# Editing a helical minibinder against a C2H2-type domain protein

The starting design is an 87-residue minibinder that lays its second and third helices against a C2H2-type domain-containing protein from an Acidobacteriota bacterium. All structures and outcomes here come from scoring predicted complexes, not from measurement.

Target: MPNYRCPMCRKICAEHLDLARHYLGQTDKKHKEWLKTQGLSYAALIKAQVTEFGNKGYEALAEVLKKEATVIDEI

Starting design: MIDRVRRDMENAIAEIERILKLAPKSPMAHMEAKRIAKRTINSLLNLSDSLNALVKRSKKSHYSKAIQRKLQEIAALITKMDAALDQ

On the binder's second helix, Leu45 rests against target Leu24 and Tyr58, while Asp49 forms a salt bridge with target Arg21. The binder's Asn52, Val55, Lys56 and loop residue Tyr63 gather around target Phe53, and its third helix covers target Ile46, Lys47, Val50 and Thr51.

Each candidate edits the parent sequence, meaning the best binder so far, and is compared with it.

## Asn52→Leu + Ile74→Met

The modelled interface holds about level, so the parent sequence stays. Leu52 still touches target Phe53 but replaces hydrogen bonds to target Gly54 and Asn55 with nonpolar contact. Met74 finds no steady partner.

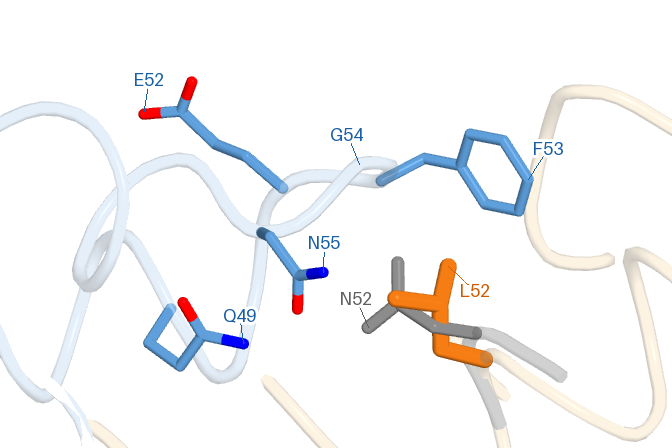
Asn52→Leu near target Phe53, Gly54 and Asn55, with the old side chain gray, the new one orange and target residues blue. Here and below, any dashes link polar atoms that lie close in one sampled model; some don't hold up in repeat predictions, and the text doesn't count them.

## Leu45→Gly + Leu71→Phe

This candidate is less likely to bind, by the model, and is dropped. Phe71 keeps leucine's partners, but Gly45 loses target Leu24 and only grazes target Tyr58. Removing the side chain probably leaves a hollow, and nearby hydrogen bonds to target Arg21 and Tyr58 also disappear.

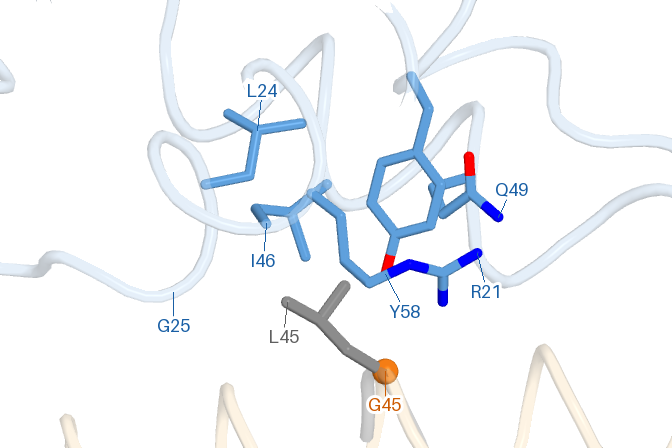
Leu45→Gly beside target Leu24 and Tyr58.

## Lys38→Arg + Asp49→Leu

The modelled interface deteriorates sharply, and the pair is rejected. Leucine can reproduce neither Asp49's salt bridge with target Arg21 nor its hydrogen bond to target Tyr58, a plausible cause. Arg38 also only brushes target Thr27, and the whole binder shifts.

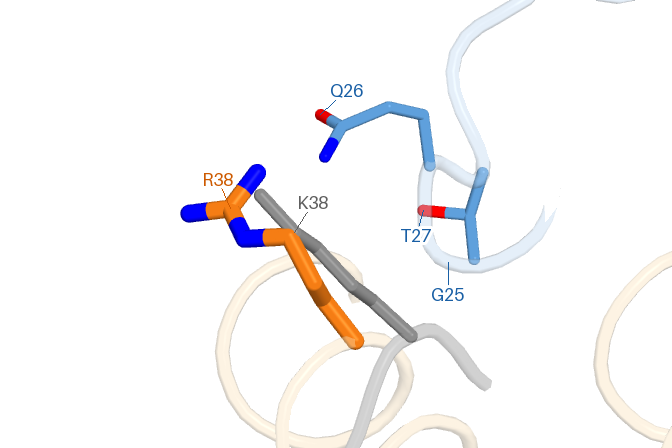
Lys38→Arg near target Gly25, Gln26 and Thr27.

## Lys38→Glu + Ile41→Leu

These edits are computed to be unfavorable and are not kept. Glu38 still lies against target Thr27 despite its reversed charge. Leu41 keeps target Ile46 and trades Thr27 for target Gly25 and Tyr42. The contacts offer no clear explanation.

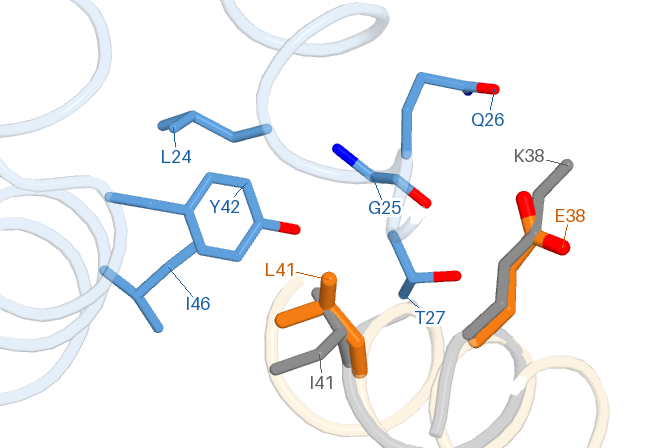
Lys38→Glu + Ile41→Leu near target Gly25, Thr27, Tyr42 and Ile46.

## Ala37→Gln + Leu45→Met + Val55→Ile + Ala75→Arg

This set is predicted to boost binding and becomes the parent sequence. Gln37 reaches target Lys32 with a hydrogen bond that alanine could not make. Flexible Met45 retains leucine's partners and adds target Arg21, Gly25 and Ile46. Ile55 stays on target Phe53, while Arg75 extends along target Lys47 to Thr51. Longer reach may help, though no edit can be credited alone.

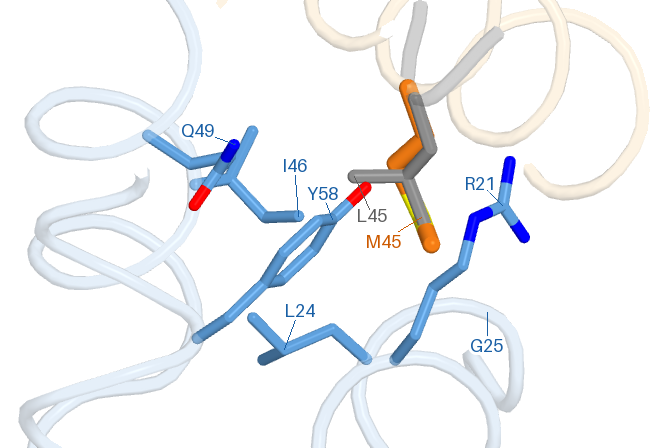
Leu45→Met among target Arg21, Leu24, Gly25, Ile46 and Tyr58.

## Lys34→Gln + Ser48→Ala + Asp49→Glu + Asn52→Gln

The candidate is inferior by the score and is set aside. Glu49 preserves the bonds to target Arg21 and Tyr58, and Gln34 remains peripheral. Ala48 gives up serine's hydrogen bonds to target Gln49, while Gln52 leaves target Phe53 and Gly54 for backbone bonds nearby. The longer side chains may fit this polar patch less well.

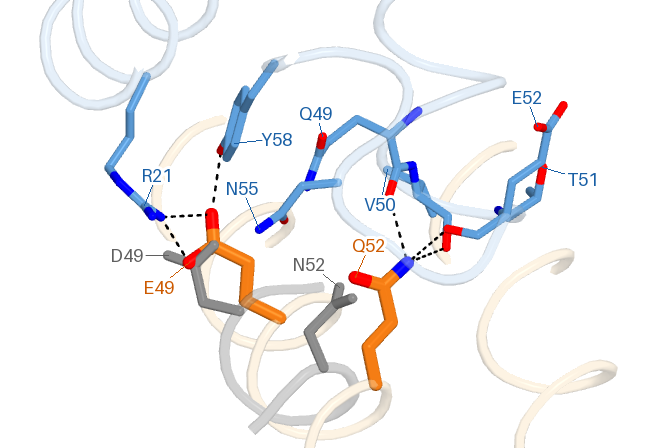
Asp49→Glu + Asn52→Gln near target Arg21, Gln49, Val50, Glu52 and Tyr58.

## Asn46→Tyr + Ser48→Ala + Asn52→Asp + Leu71→Phe

Predicted binding is essentially unchanged, and the parent sequence stands. Tyr46 and Ala48 surrender hydrogen bonds to target Arg21 and Gln49, perhaps offset as Ala48 and Phe71 pick up nonpolar target Val50. Asp52, similar in shape to asparagine, keeps its contacts with target Phe53 and Gly54.

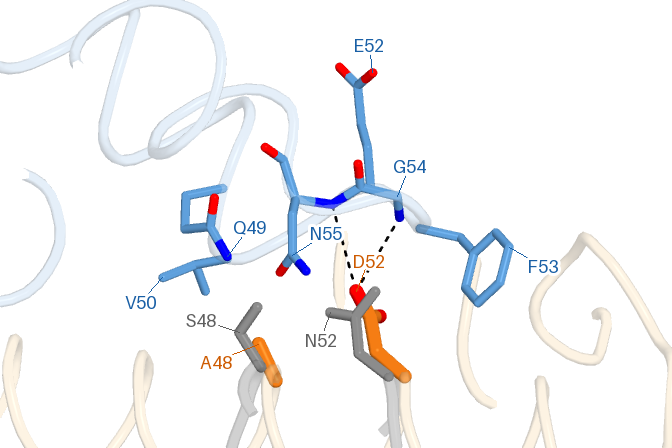
Ser48→Ala + Asn52→Asp near target Gln49, Val50, Phe53 and Gly54.

## Ile41→Lys + Ser48→Gln + Ile74→Leu + Thr79→Met

By the model, this candidate is far less likely to bind, and it is discarded. It cannot be placed reliably on the target, so any reason is speculative. Lys41 puts a charge where isoleucine met target Ile46, Gln48 may crowd target Gln49, and Met79 lacks the hydroxyl that could bond with target Lys47.

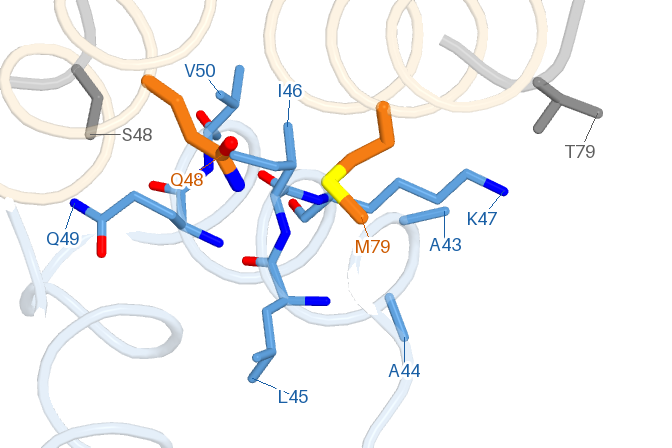
Ser48→Gln + Thr79→Met laid onto the parent sequence's pose, near target Lys47, Gln49 and Val50.

## Gln37→Trp + Met45→Val + Lys60→Trp + Leu71→Val

The combination is predicted to diminish binding greatly and goes no further. Val45 reaches only target Tyr58, and the binder's neighboring bonds to target Arg21 vanish, echoing the glycine candidate. A short side chain here seems the likeliest problem. Trp37 moves from target Lys32 to Thr27 and Tyr42, Trp60 finds no lasting contact, and Val71 stays on target Thr51.

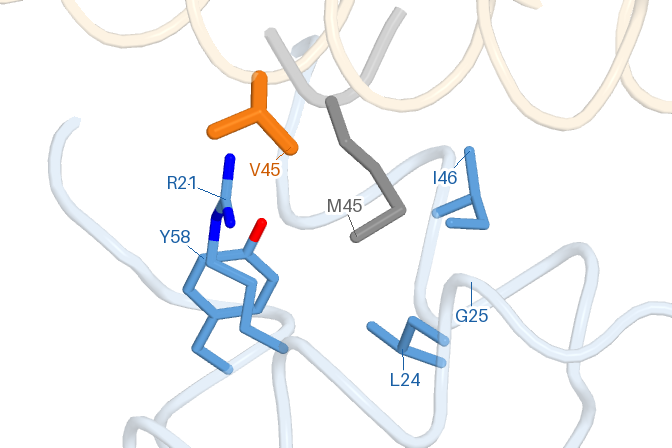
Met45→Val near target Arg21, Leu24 and Tyr58.

## Lys34→Tyr + Tyr63→Trp + Arg75→Leu + Asp82→Ser

The modelled interface deteriorates, leaving the parent sequence in place. Trp63 still covers target Glu52 and Phe53 and now bonds to the backbone of target Thr51. Leu75 keeps arginine's partners, and Tyr34 and Ser82 remain marginal. The binder's Asn52 slips off target Phe53, but no cause is evident.

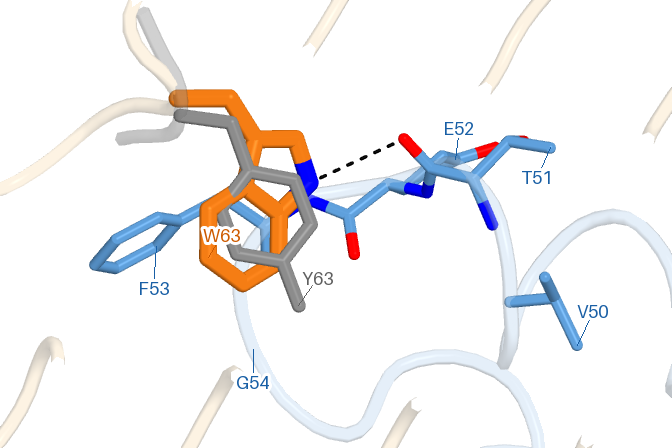
Tyr63→Trp beside target Thr51, Glu52 and Phe53.

## Ala23→Val + Ile55→Val

This pair is superior by the score and is carried forward. Val23, on the first helix, has no steady contact with the target, and Val55 meets target Phe53 as isoleucine did. Elsewhere, the binder's Leu44 and Asp82 settle against target Val50 and Ala43, while Gln37 loses its bond to target Lys32. A subtle reseating may be responsible.

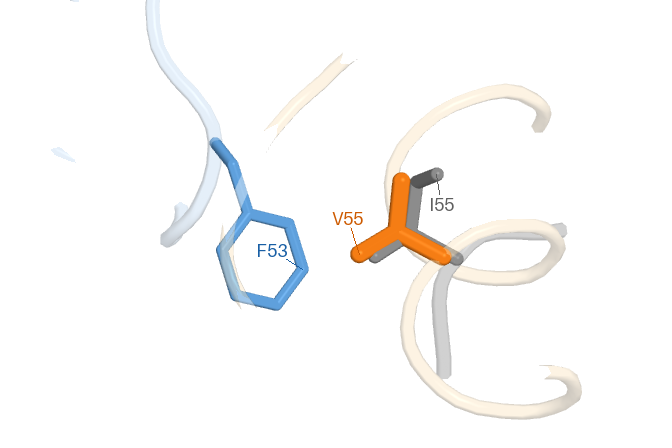
Ile55→Val beside target Phe53.

## Lys56→Glu + Tyr63→Ile

The edits are computed to be unfavorable and are left behind. Glu56 loses target Phe53, while Ile63 keeps it but no longer reaches target Thr51 or Glu52. A compact, branched side chain probably covers this loop less well than a flat ring.

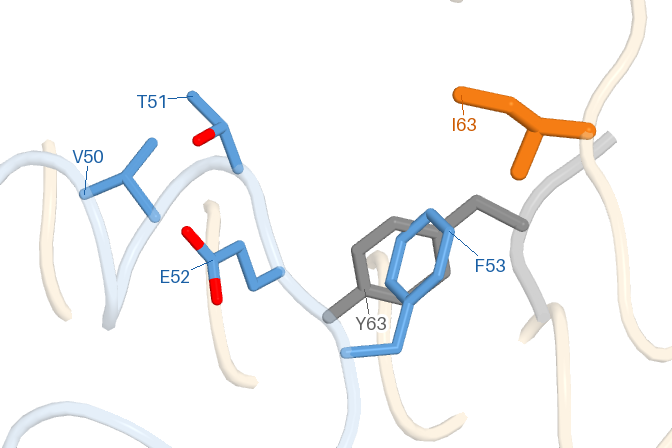
Tyr63→Ile beside target Thr51, Glu52 and Phe53.

## Ser48→Asp + Arg75→Gln

This candidate is less likely to bind, by the model, and is not adopted. Gln75 still lies along target Lys47 and Thr51. Asp48 bonds to the side chain of target Gln49 but loses its backbone, and the binder's Asp49 lets go of target Tyr58. Adjacent acids may disturb this patch.

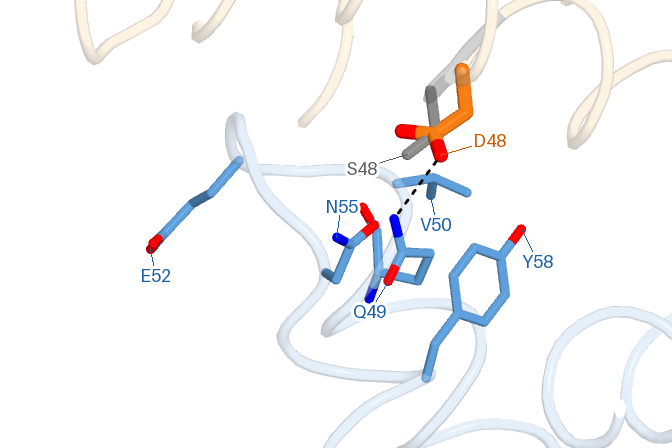
Ser48→Asp near target Gln49, Val50 and Tyr58.

## Ile2→Thr + Met45→Leu

The modelled interface improves, giving a new parent sequence. Thr2 has no steady target contact, and Leu45 returns to just target Leu24 and Tyr58. The contacts do not explain the gain, though methionine's wider reach is evidently dispensable.

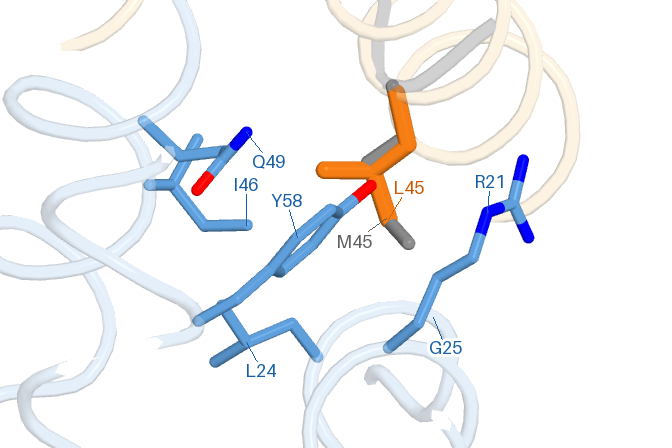
Met45→Leu beside target Leu24 and Tyr58.

## Tyr63→Val + Ile74→Thr

These edits are predicted to diminish binding and are dropped. Like isoleucine, Val63 reaches only target Phe53, and the binder's Asn52 and Lys56 come away from that ring. Thr74 stays marginal. New salt bridges from Arg75 and Asp82 to target Glu52 and Lys32 apparently fail to compensate.

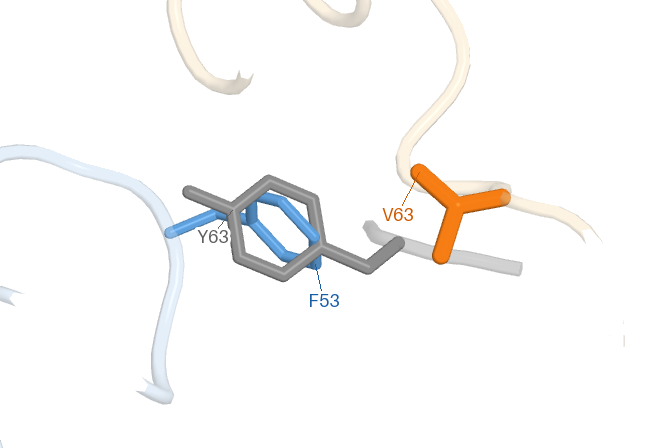
Tyr63→Val beside target Phe53, with the old binder laid onto the new pose.

## Ser61→Gly + His62→Gln

The candidate is roughly equal by the score, so nothing changes. Both loop positions only skim target Phe53 before and after, which may explain their tolerance.

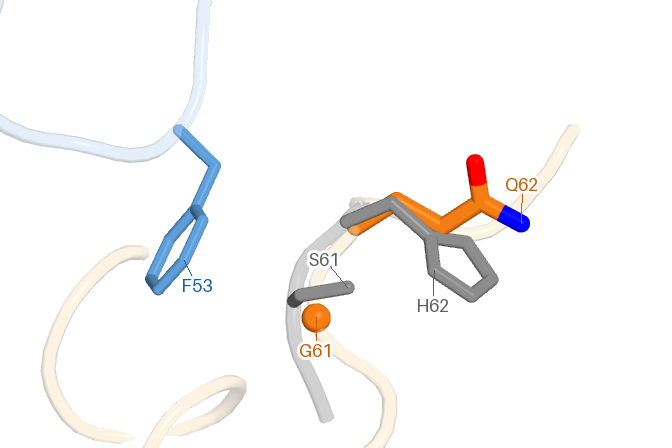
Ser61→Gly + His62→Gln near target Phe53.

## Tyr63→Trp + Leu71→Tyr + Arg75→Thr + Asp82→Ala

The set is computed to be neutral and is not retained. Trp63 keeps a ring on target Phe53, and it, Tyr71 and Thr75 add hydrogen bonds along target Val50 to Glu52. Against that, Ala82 loosens on target Ala43, and the binder's Asn52 and Lys56 leave target Phe53. Gains and losses may cancel.

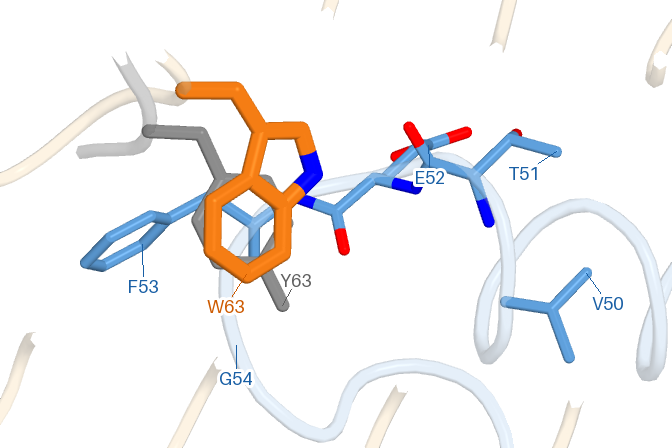
Tyr63→Trp near target Val50, Thr51, Glu52 and Phe53.

## Lys56→Glu + Tyr63→Phe

Predicted binding holds steady, and the parent sequence remains. Phe63 keeps tyrosine's contacts with target Thr51, Glu52 and Phe53, and Glu56 stays on Phe53. Since the same glutamate fared worse alongside Ile63, the ring appears to be what matters, and its hydroxyl seems optional.

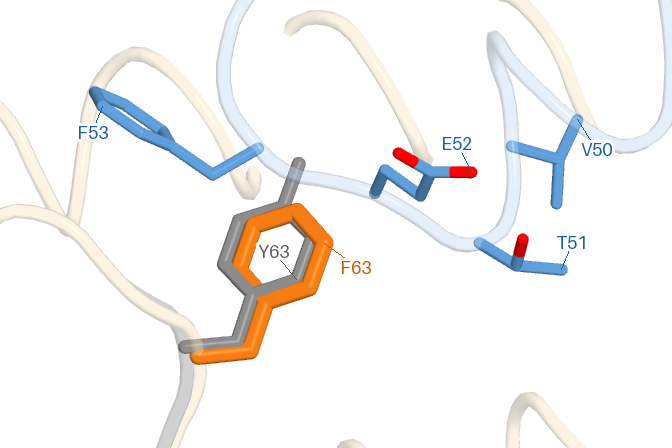
Tyr63→Phe beside target Thr51, Glu52 and Phe53.

## Leu44→Met + Arg75→Lys

The modelled interface is about the same, and the pair is not taken up. Met44 keeps target Val50, and Lys75 keeps target Lys47 and Thr51. Arginine's close approach to the like charge of target Lys47 disappears without evident benefit.

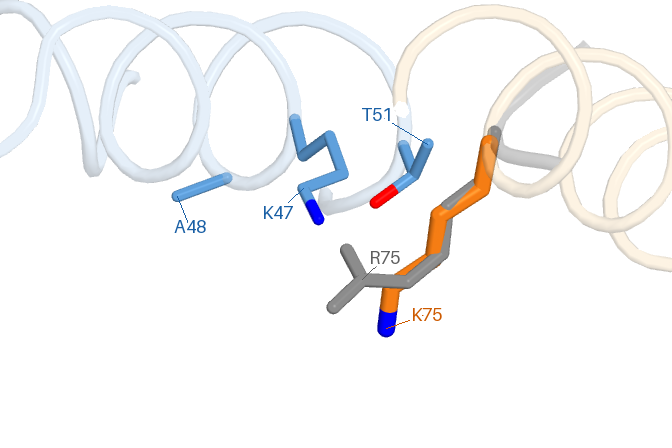
Arg75→Lys near target Lys47 and Thr51.

## The resulting design

The overall best differs from the start by Ile2→Thr + Ala23→Val + Ala37→Gln + Ala75→Arg. It is far superior by the score, with a confidently predicted interface. Of these residues, only Gln37 and Arg75 steadily touch the target.

Final design: MTDRVRRDMENAIAEIERILKLVPKSPMAHMEAKRIQKRTINSLLNLSDSLNALVKRSKKSHYSKAIQRKLQEIRALITKMDAALDQ

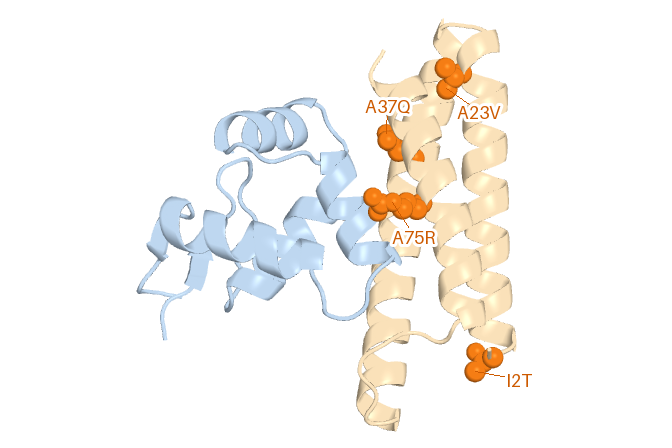
The final complex, with the target pale blue, the binder pale orange and side chains that differ from the start as orange spheres.

## What this target wants

The predictions favor leucine or methionine at binder position 45, against target Leu24 and Tyr58, and an acid at 49, facing target Arg21. At 63 they favor an aromatic ring, preferably tyrosine or phenylalanine, across the target loop bearing Phe53. Supporting these are binder Ile41 on target Thr27 and Ile46, a small residue at 48 beside target Gln49, and binder Ile78 and Thr79 at target Lys47. Binder positions 52, 71 and 75 appear more flexible.

The predictions disfavor glycine or valine at binder position 45, leucine at 49, branched aliphatic residues at 63, and larger or charged replacements at 41 or 48. These edits always came with others, so each warning remains an inference.